# Design review: a nanobody against a PemK-like protein

The target is a PemK-like protein from Sutterellaceae.

Target sequence: MTSDSTAKFEEPQLYDVWRMPFEYEDQPGVFKNRPVIVGGIDEESVEVFVLSIKVTSHPPRPNYFGEVPILDWKEAGLSKPSTARCSHIARLPKSFFEGQLKYGHLSQRDTSAIEKVLTELGYLL

Starting nanobody sequence: QVQLVESGGGLVQPRGSLRLSCAASGFTFSDGLVSWYRQAPGKEREMVSTINPKTGRTNYSDSVKGRFTISRDNAKNTVYLHMNSLKPEDTAVYYCNANLFWYTPWGQGTQVTVSS

All structures and binding effects described here are computed predictions, and none has been measured.

## Trial 1: Leu100Tyr/Trp102Arg

Both mutations sit in CDR3, where Leu100 grazes target His88 and Trp102 rests against target Phe22. The call for this pair is that predicted binding is up on the starting design, and the variant becomes the baseline.

Tyr100 has no lasting contact. Arg102 lies against target Pro21, Phe22, Phe31 and Phe96, and its backbone hydrogen-bonds to that of target Glu23. This wider footprint may explain the gain, but neither mutation is tested alone, and contacts shift elsewhere too.

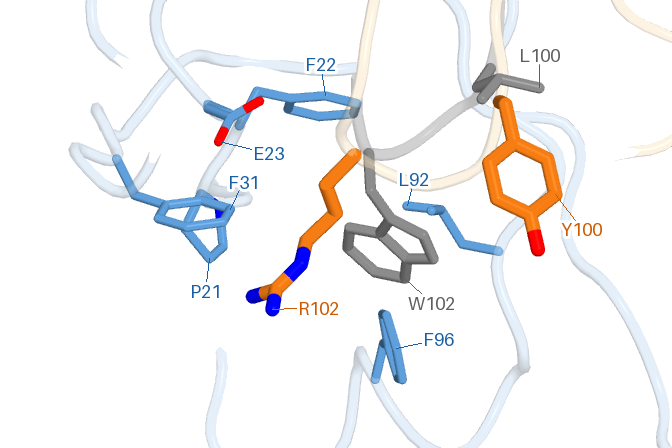
Trp102Arg and Leu100Tyr, with the old binder laid onto the new pose: old side chains are gray, new ones orange, and target residues, including Pro21, Phe22, Phe31 and Phe96, blue. The close-ups each come from a single predicted structure, whose polar contacts are dashed; a bond that most other predictions lack is treated as absent in the text.

## Trial 2: Asn52Tyr

In CDR2, Asn52 hydrogen-bonds to the backbone of target Leu121 and Gly122 and touches target Tyr123. Here Asn52Tyr sharply lowers predicted binding, and the baseline stays.

The variant has no reliable modelled placement. A tyrosine may be too large to fit so close to the target's main chain.

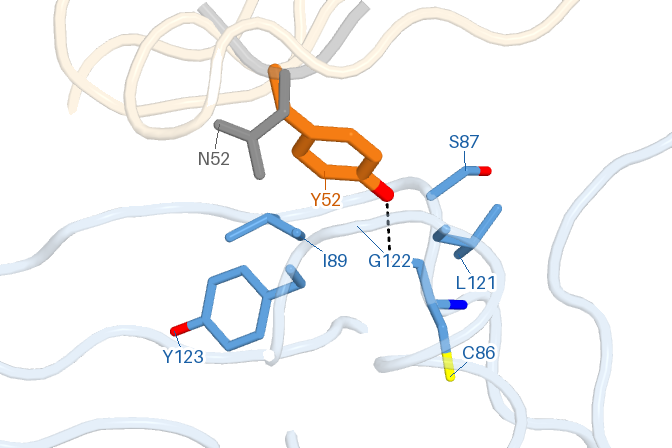
Asn52Tyr beside target Leu121, Gly122 and Tyr123.

## Trial 3: Leu33Trp/Asn59Thr

Leu33 in CDR1 nestles among target Ser87, Leu121 and Tyr123, with a backbone hydrogen bond to the last. Asn59 in CDR2 touches target Phe65. The binder bearing both mutations is predicted to stick far worse than the baseline, so neither is kept.

Its contacts cannot be assigned with confidence. Tryptophan plausibly overfills the space that leucine occupies, although Thr59 may share the blame.

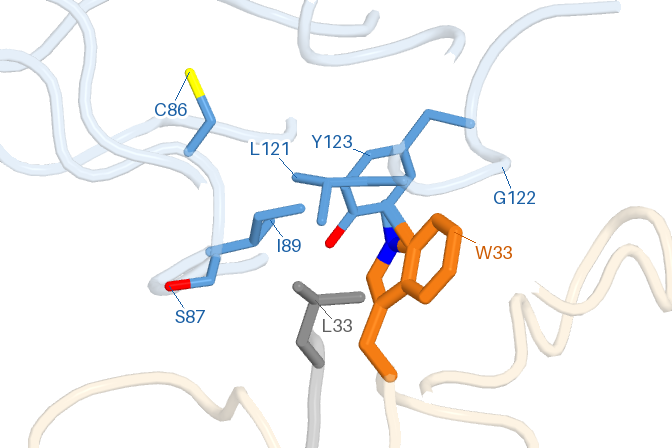
Leu33Trp among target Ser87, Ile89, Leu121 and Tyr123.

## Trial 4: Thr104Val

Thr104 in CDR3 leans on target Glu25 and hydrogen-bonds to target Lys54. As I read the prediction, Thr104Val is a large loss for binding, and it is dropped.

No dependable complex emerges. Valine has nearly the shape of threonine but a methyl in place of the hydroxyl, so the likely cost is a lost hydrogen bond and a nonpolar group beside charged residues.

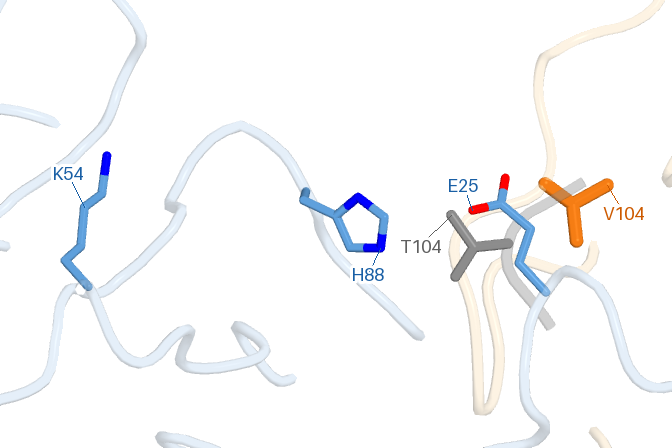
Thr104Val near target Glu25, Lys54 and His88.

## Trial 5: Pro53Val

Pro53 lies in CDR2 and makes no sustained contact with the target. The computed verdict on Pro53Val is that binding is up, and the mutation joins the baseline.

Val53 has no steady partner either, but binder Asn59 regains a hydrogen bond to the backbone of target Glu120 that disappeared in trial 1. Removing the proline's constraint on the backbone may let the loop settle better.

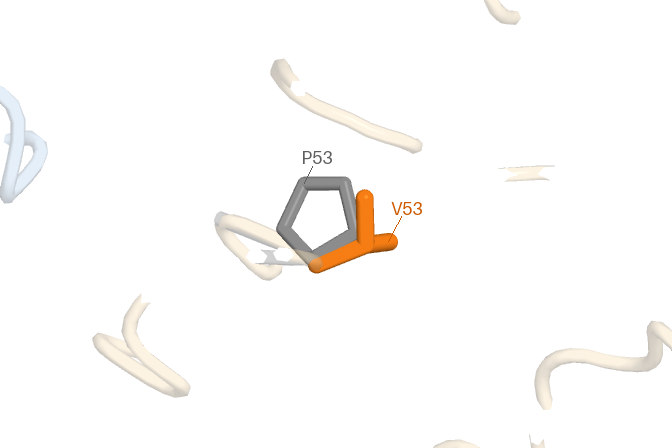
Pro53Val, with no target residue near enough to be drawn.

## Trial 6: Leu33Arg/Thr55Arg

Binder Leu33 sits against target Ser87, Leu121 and Tyr123, while Thr55 in CDR2 hydrogen-bonds to the backbone of target Gly122. Here the two arginines greatly lower expected binding and are discarded.

The binding geometry is left uncertain. A long, charged side chain probably suits the leucine's largely nonpolar surroundings poorly, but its effect cannot be separated from that of Arg55.

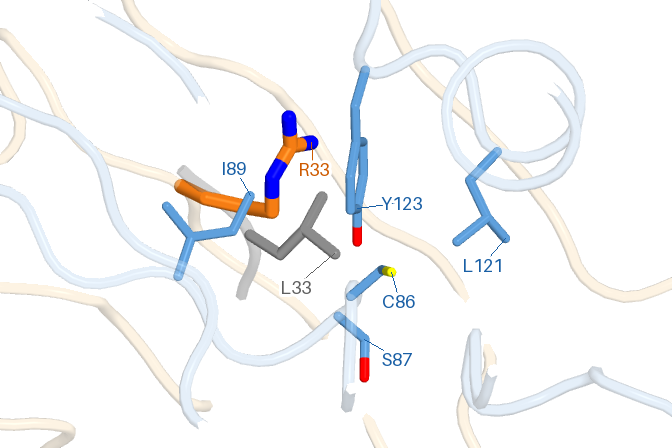
Leu33Arg next to target Ser87, Leu121 and Tyr123.

## Trial 7: Arg57Tyr/Arg102Ala

Arg57 in CDR2 runs along target Glu120, Leu121 and Gly122, hydrogen-bonding to the Glu120 backbone. Binder Arg102 covers target Pro21, Phe22 and Phe96 and pairs backbones with target Glu23. The binder carrying both mutations is predicted to hold on far less well than the baseline, which stands.

Tyr57 keeps target Leu121 and Gly122 but loses Glu120, and Ala102 retains only target Phe22. Binder Tyr103, Thr104 and Trp106 also lose contacts with target Glu23 or Glu25. Both sites thin out, so either could account for the drop.

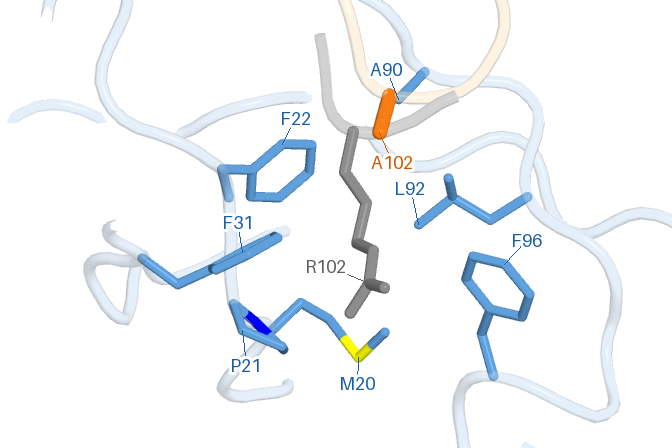
Arg102Ala facing target Pro21, Phe22, Phe31 and Phe96.

## Trial 8: Asn52His/Arg57Lys

Both CDR2 residues hydrogen-bond to the target's backbone, Asn52 at Leu121 and Arg57 at Glu120. The way I see it, this pair is a non-event for predicted binding, and the baseline is unchanged.

Both hydrogen bonds go, but His52 touches target Gly122 and Tyr123, and Lys57 still lies along target Glu120 to Gly122. The new packing may offset the losses, which suggests that neither bond is indispensable.

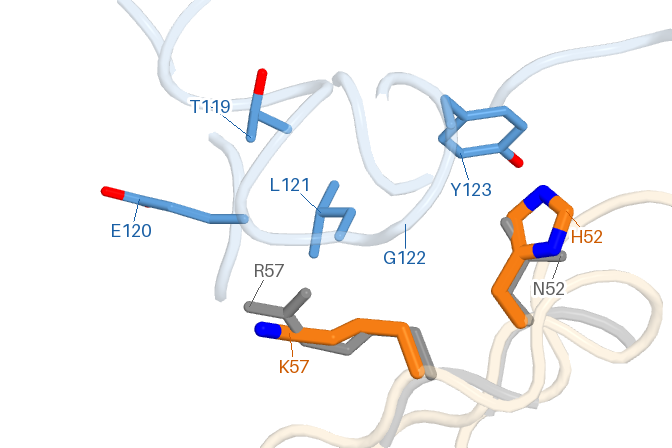
Arg57Lys and Asn52His along target Thr119 to Tyr123.

## Trial 9: Asn52Gln/Asn99Asp

Binder Asn52 bonds to the backbone of target Leu121, and Asn99 in CDR3 contacts target His88 and Ile89. The call for these mutations is that modelled binding is up, and both enter the baseline.

Gln52 trades the hydrogen bond for contact with target Leu121, Gly122 and Tyr123. Asp99 keeps its neighbors and adds a salt bridge to target Lys54 and a hydrogen bond to target His88. Binder Tyr37 also bonds to that histidine, while binder Asp31 loses its salt bridge to target Arg91. The new charge pair is an appealing explanation, though neither mutation is isolated.

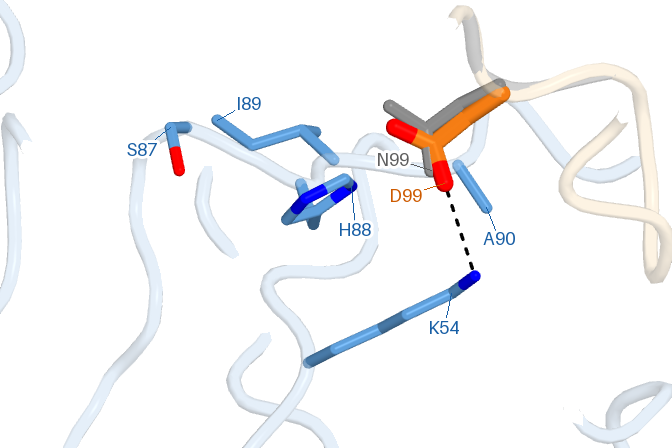
Asn99Asp with target Lys54, His88 and Ile89.

## Trial 10: Gln52Asn/Thr104Gly

Binder Gln52 lies along target Leu121 to Tyr123, and binder Thr104 engages target Glu25 and Lys54. Here the pair lowers computed binding steeply and is not carried forward.

The model offers no trustworthy arrangement. Earlier baselines accommodate Asn52, so suspicion falls more on Gly104, which, like valine, lacks the hydroxyl.

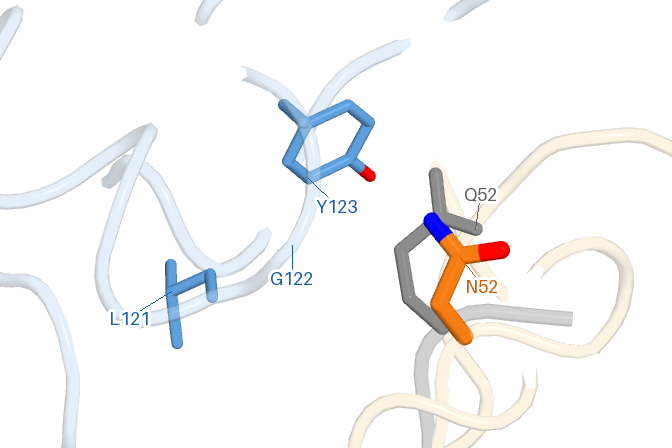
Gln52Asn laid onto the baseline pose, by target Leu121, Gly122 and Tyr123.

## Trial 11: Gln52Leu/Asp99Leu

Leucine replaces both binder Gln52, beside target Leu121 to Tyr123, and binder Asp99, the partner of target Lys54 and His88. This binder is expected to stick much worse than the baseline and is set aside.

Its position on the target is unresolved. Leu99 can form neither the salt bridge nor the side-chain hydrogen bond, a plausible cause, and losing the amide at binder position 52 may add to it.

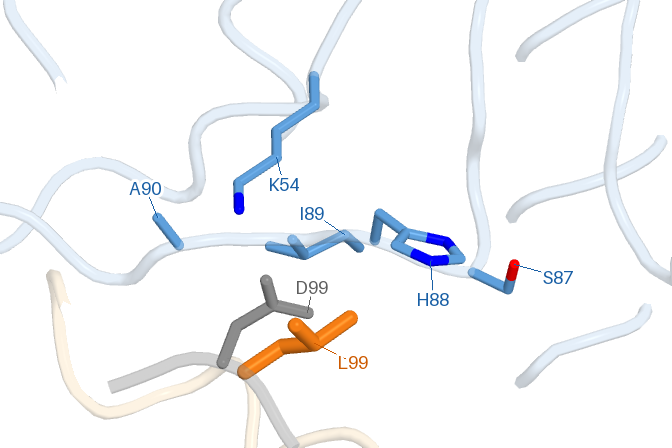
Asp99Leu near target Lys54, His88 and Ile89.

## Trial 12: Leu33Ile/Asn59Val

Binder Leu33 contacts target Ser87, Leu121 and Tyr123, while binder Asn59 touches target Phe65 and bonds to the Glu120 backbone. I read this pair as a heavy loss for predicted binding, and the baseline holds.

There are no reliable new contacts to inspect. Both replacements branch close to the backbone, which may spoil the fit, and valine also gives up the hydrogen-bonding amide.

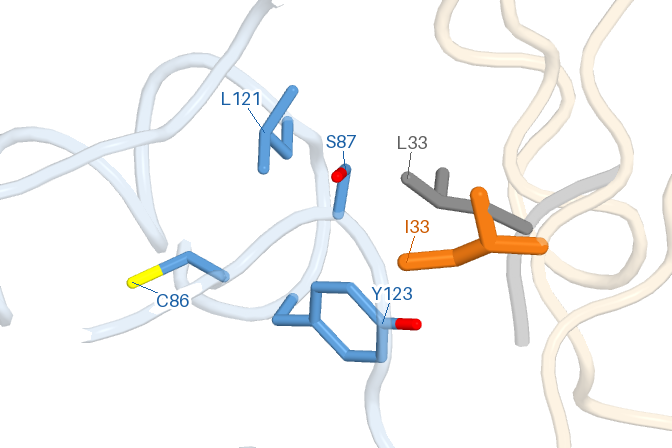
Leu33Ile overlaid on the baseline pose, with target Ser87, Leu121 and Tyr123.

## Trial 13: Asp99Lys

This mutation reverses the charge of binder Asp99, which pairs with target Lys54 and contacts target His88 and Ile89. The prediction for Asp99Lys is that binding is far down, so aspartate stays.

The complex cannot be modelled with confidence. A salt bridge probably turns into repulsion from target Lys54, and the longer side chain may also crowd the site.

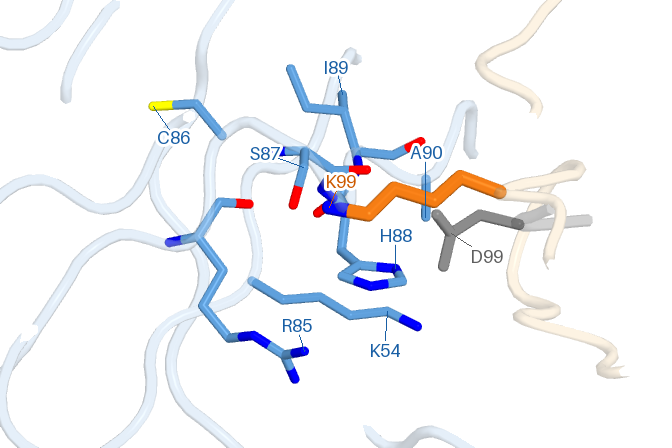
Asp99Lys laid onto the baseline pose, near target Lys54, Arg85 and His88.

## Trial 14: Asn59Tyr

Binder Asn59 reaches both target Phe65 and the backbone of target Glu120. Here Asn59Tyr cuts predicted binding severely and is not adopted.

No clear binding mode results. Although an aromatic neighbor is available, the ring likely needs too much room and cannot reproduce the short amide's hydrogen bond.

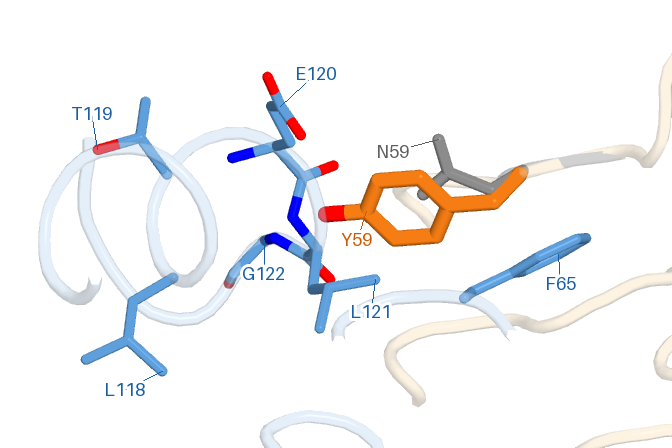
Asn59Tyr overlaid on the baseline pose, beside target Phe65 and Glu120.

## Trial 15: Gln52Glu

Binder Gln52 rests against target Leu121, Gly122 and Tyr123. The binder bearing Gln52Glu is computed to stick far worse than the baseline, which keeps glutamine.

The variant finds no convincing placement. Size hardly changes, so charge is the likely problem: a carboxylate is costly to strip of water and cannot donate hydrogen bonds to nearby backbone carbonyls.

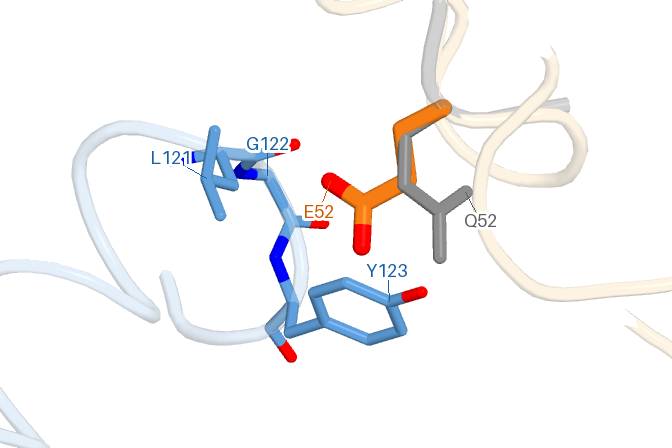
Gln52Glu laid onto the baseline pose, against target Leu121, Gly122 and Tyr123.

## Trial 16: Asn97Asp

Asn97 in CDR3 only brushes target His88. In my reading, Asn97Asp is a major loss for modelled binding, and it is left out.

The resulting pose is uncertain, and so slight a contact does not explain the drop. The same substitution belongs to the favored pair in trial 9, so an acid's exact position seems to matter.

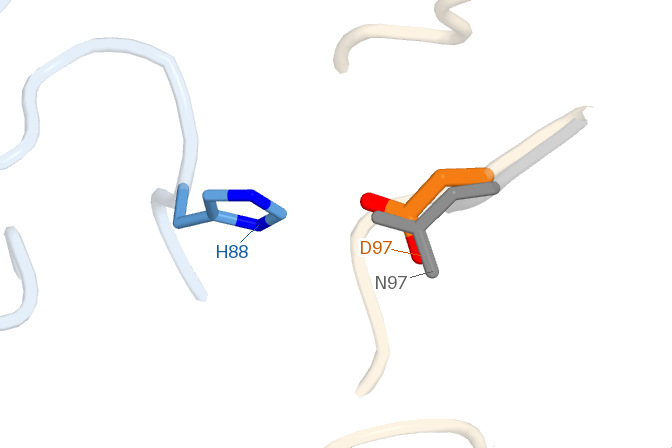
Asn97Asp overlaid on the baseline pose, near target His88.

## Trial 17: Thr50Met/Thr104Tyr

Thr50 in CDR2 touches target Phe65, and binder Thr104 contacts target Glu25 and bonds to target Lys54. The call here is that expected binding is sharply down, and both threonines remain.

No well-defined interface is predicted. Either larger side chain could crowd its site, and tyrosine probably holds its hydroxyl too far out to stand in for threonine's.

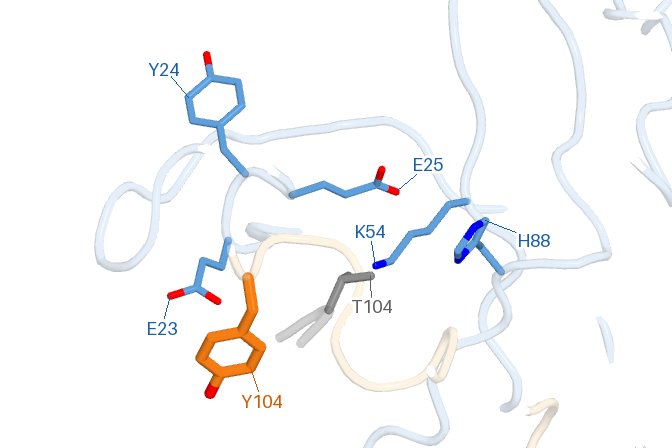
Thr104Tyr laid onto the baseline pose, among target Glu25, Lys54 and His88.

## Trial 18: Asp99Tyr/Phe101Leu

In CDR3, Asp99 engages target Lys54, His88 and Ile89, and Phe101 leans on target Pro93. Here the pair lowers predicted binding by a wide margin, leaving the baseline in place.

The new contacts are too uncertain to describe. Losing the carboxylate is a likely cause, consistent with the Leu99 and Lys99 variants, but the share due to Leu101 is unknown.

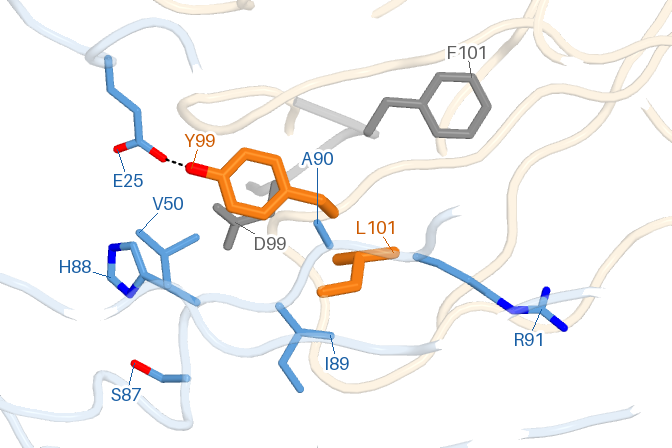
Asp99Tyr and Phe101Leu near target His88, Ile89, Ala90 and Arg91.

## The best design and what this target wants

The best design comes from trial 9 and carries Asn52Gln/Pro53Val/Asn99Asp/Leu100Tyr/Trp102Arg. It is predicted to bind far better than the starting nanobody, and its interface is modelled with confidence.

Final sequence: QVQLVESGGGLVQPRGSLRLSCAASGFTFSDGLVSWYRQAPGKEREMVSTIQVKTGRTNYSDSVKGRFTISRDNAKNTVYLHMNSLKPEDTAVYYCNADYFRYTPWGQGTQVTVSS

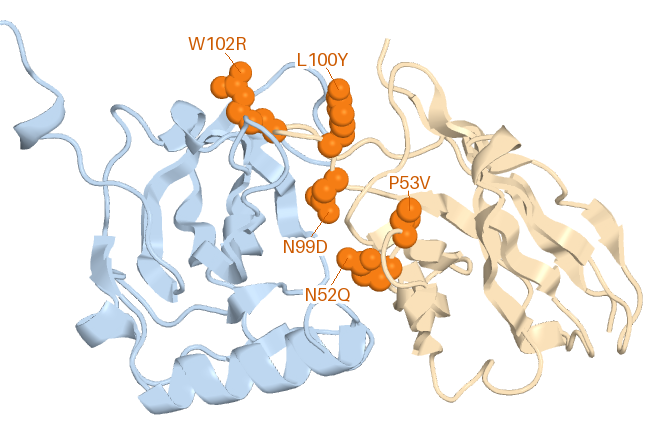
The final complex, with the target pale blue, the binder pale orange and side chains that differ from the start as orange spheres.

In CDR3, the predictions favor a short acid at 99 and a small hydroxyl-bearing residue at 104, both directed at target Lys54, plus a long side chain such as arginine at 102 across target Pro21, Phe22, Phe31 and Phe96.

Along target Glu120 to Tyr123, they favor a binder with leucine at 33, a neutral, polar residue of moderate size at 52, a long basic one at 57 and a short amide at 59. Valine is preferred to proline at 53, apparently indirectly. Framework Tyr37, Glu46 and Met47 cover target Asn63 to Phe65 and remain untested.

Single mutations argue against tyrosine at binder positions 52 and 59, glutamate at 52, aspartate at 97, lysine at 99 and valine at 104. Replacing Leu33 or shortening Arg102 also looks unfavorable in the predictions, though that evidence comes only from paired mutations.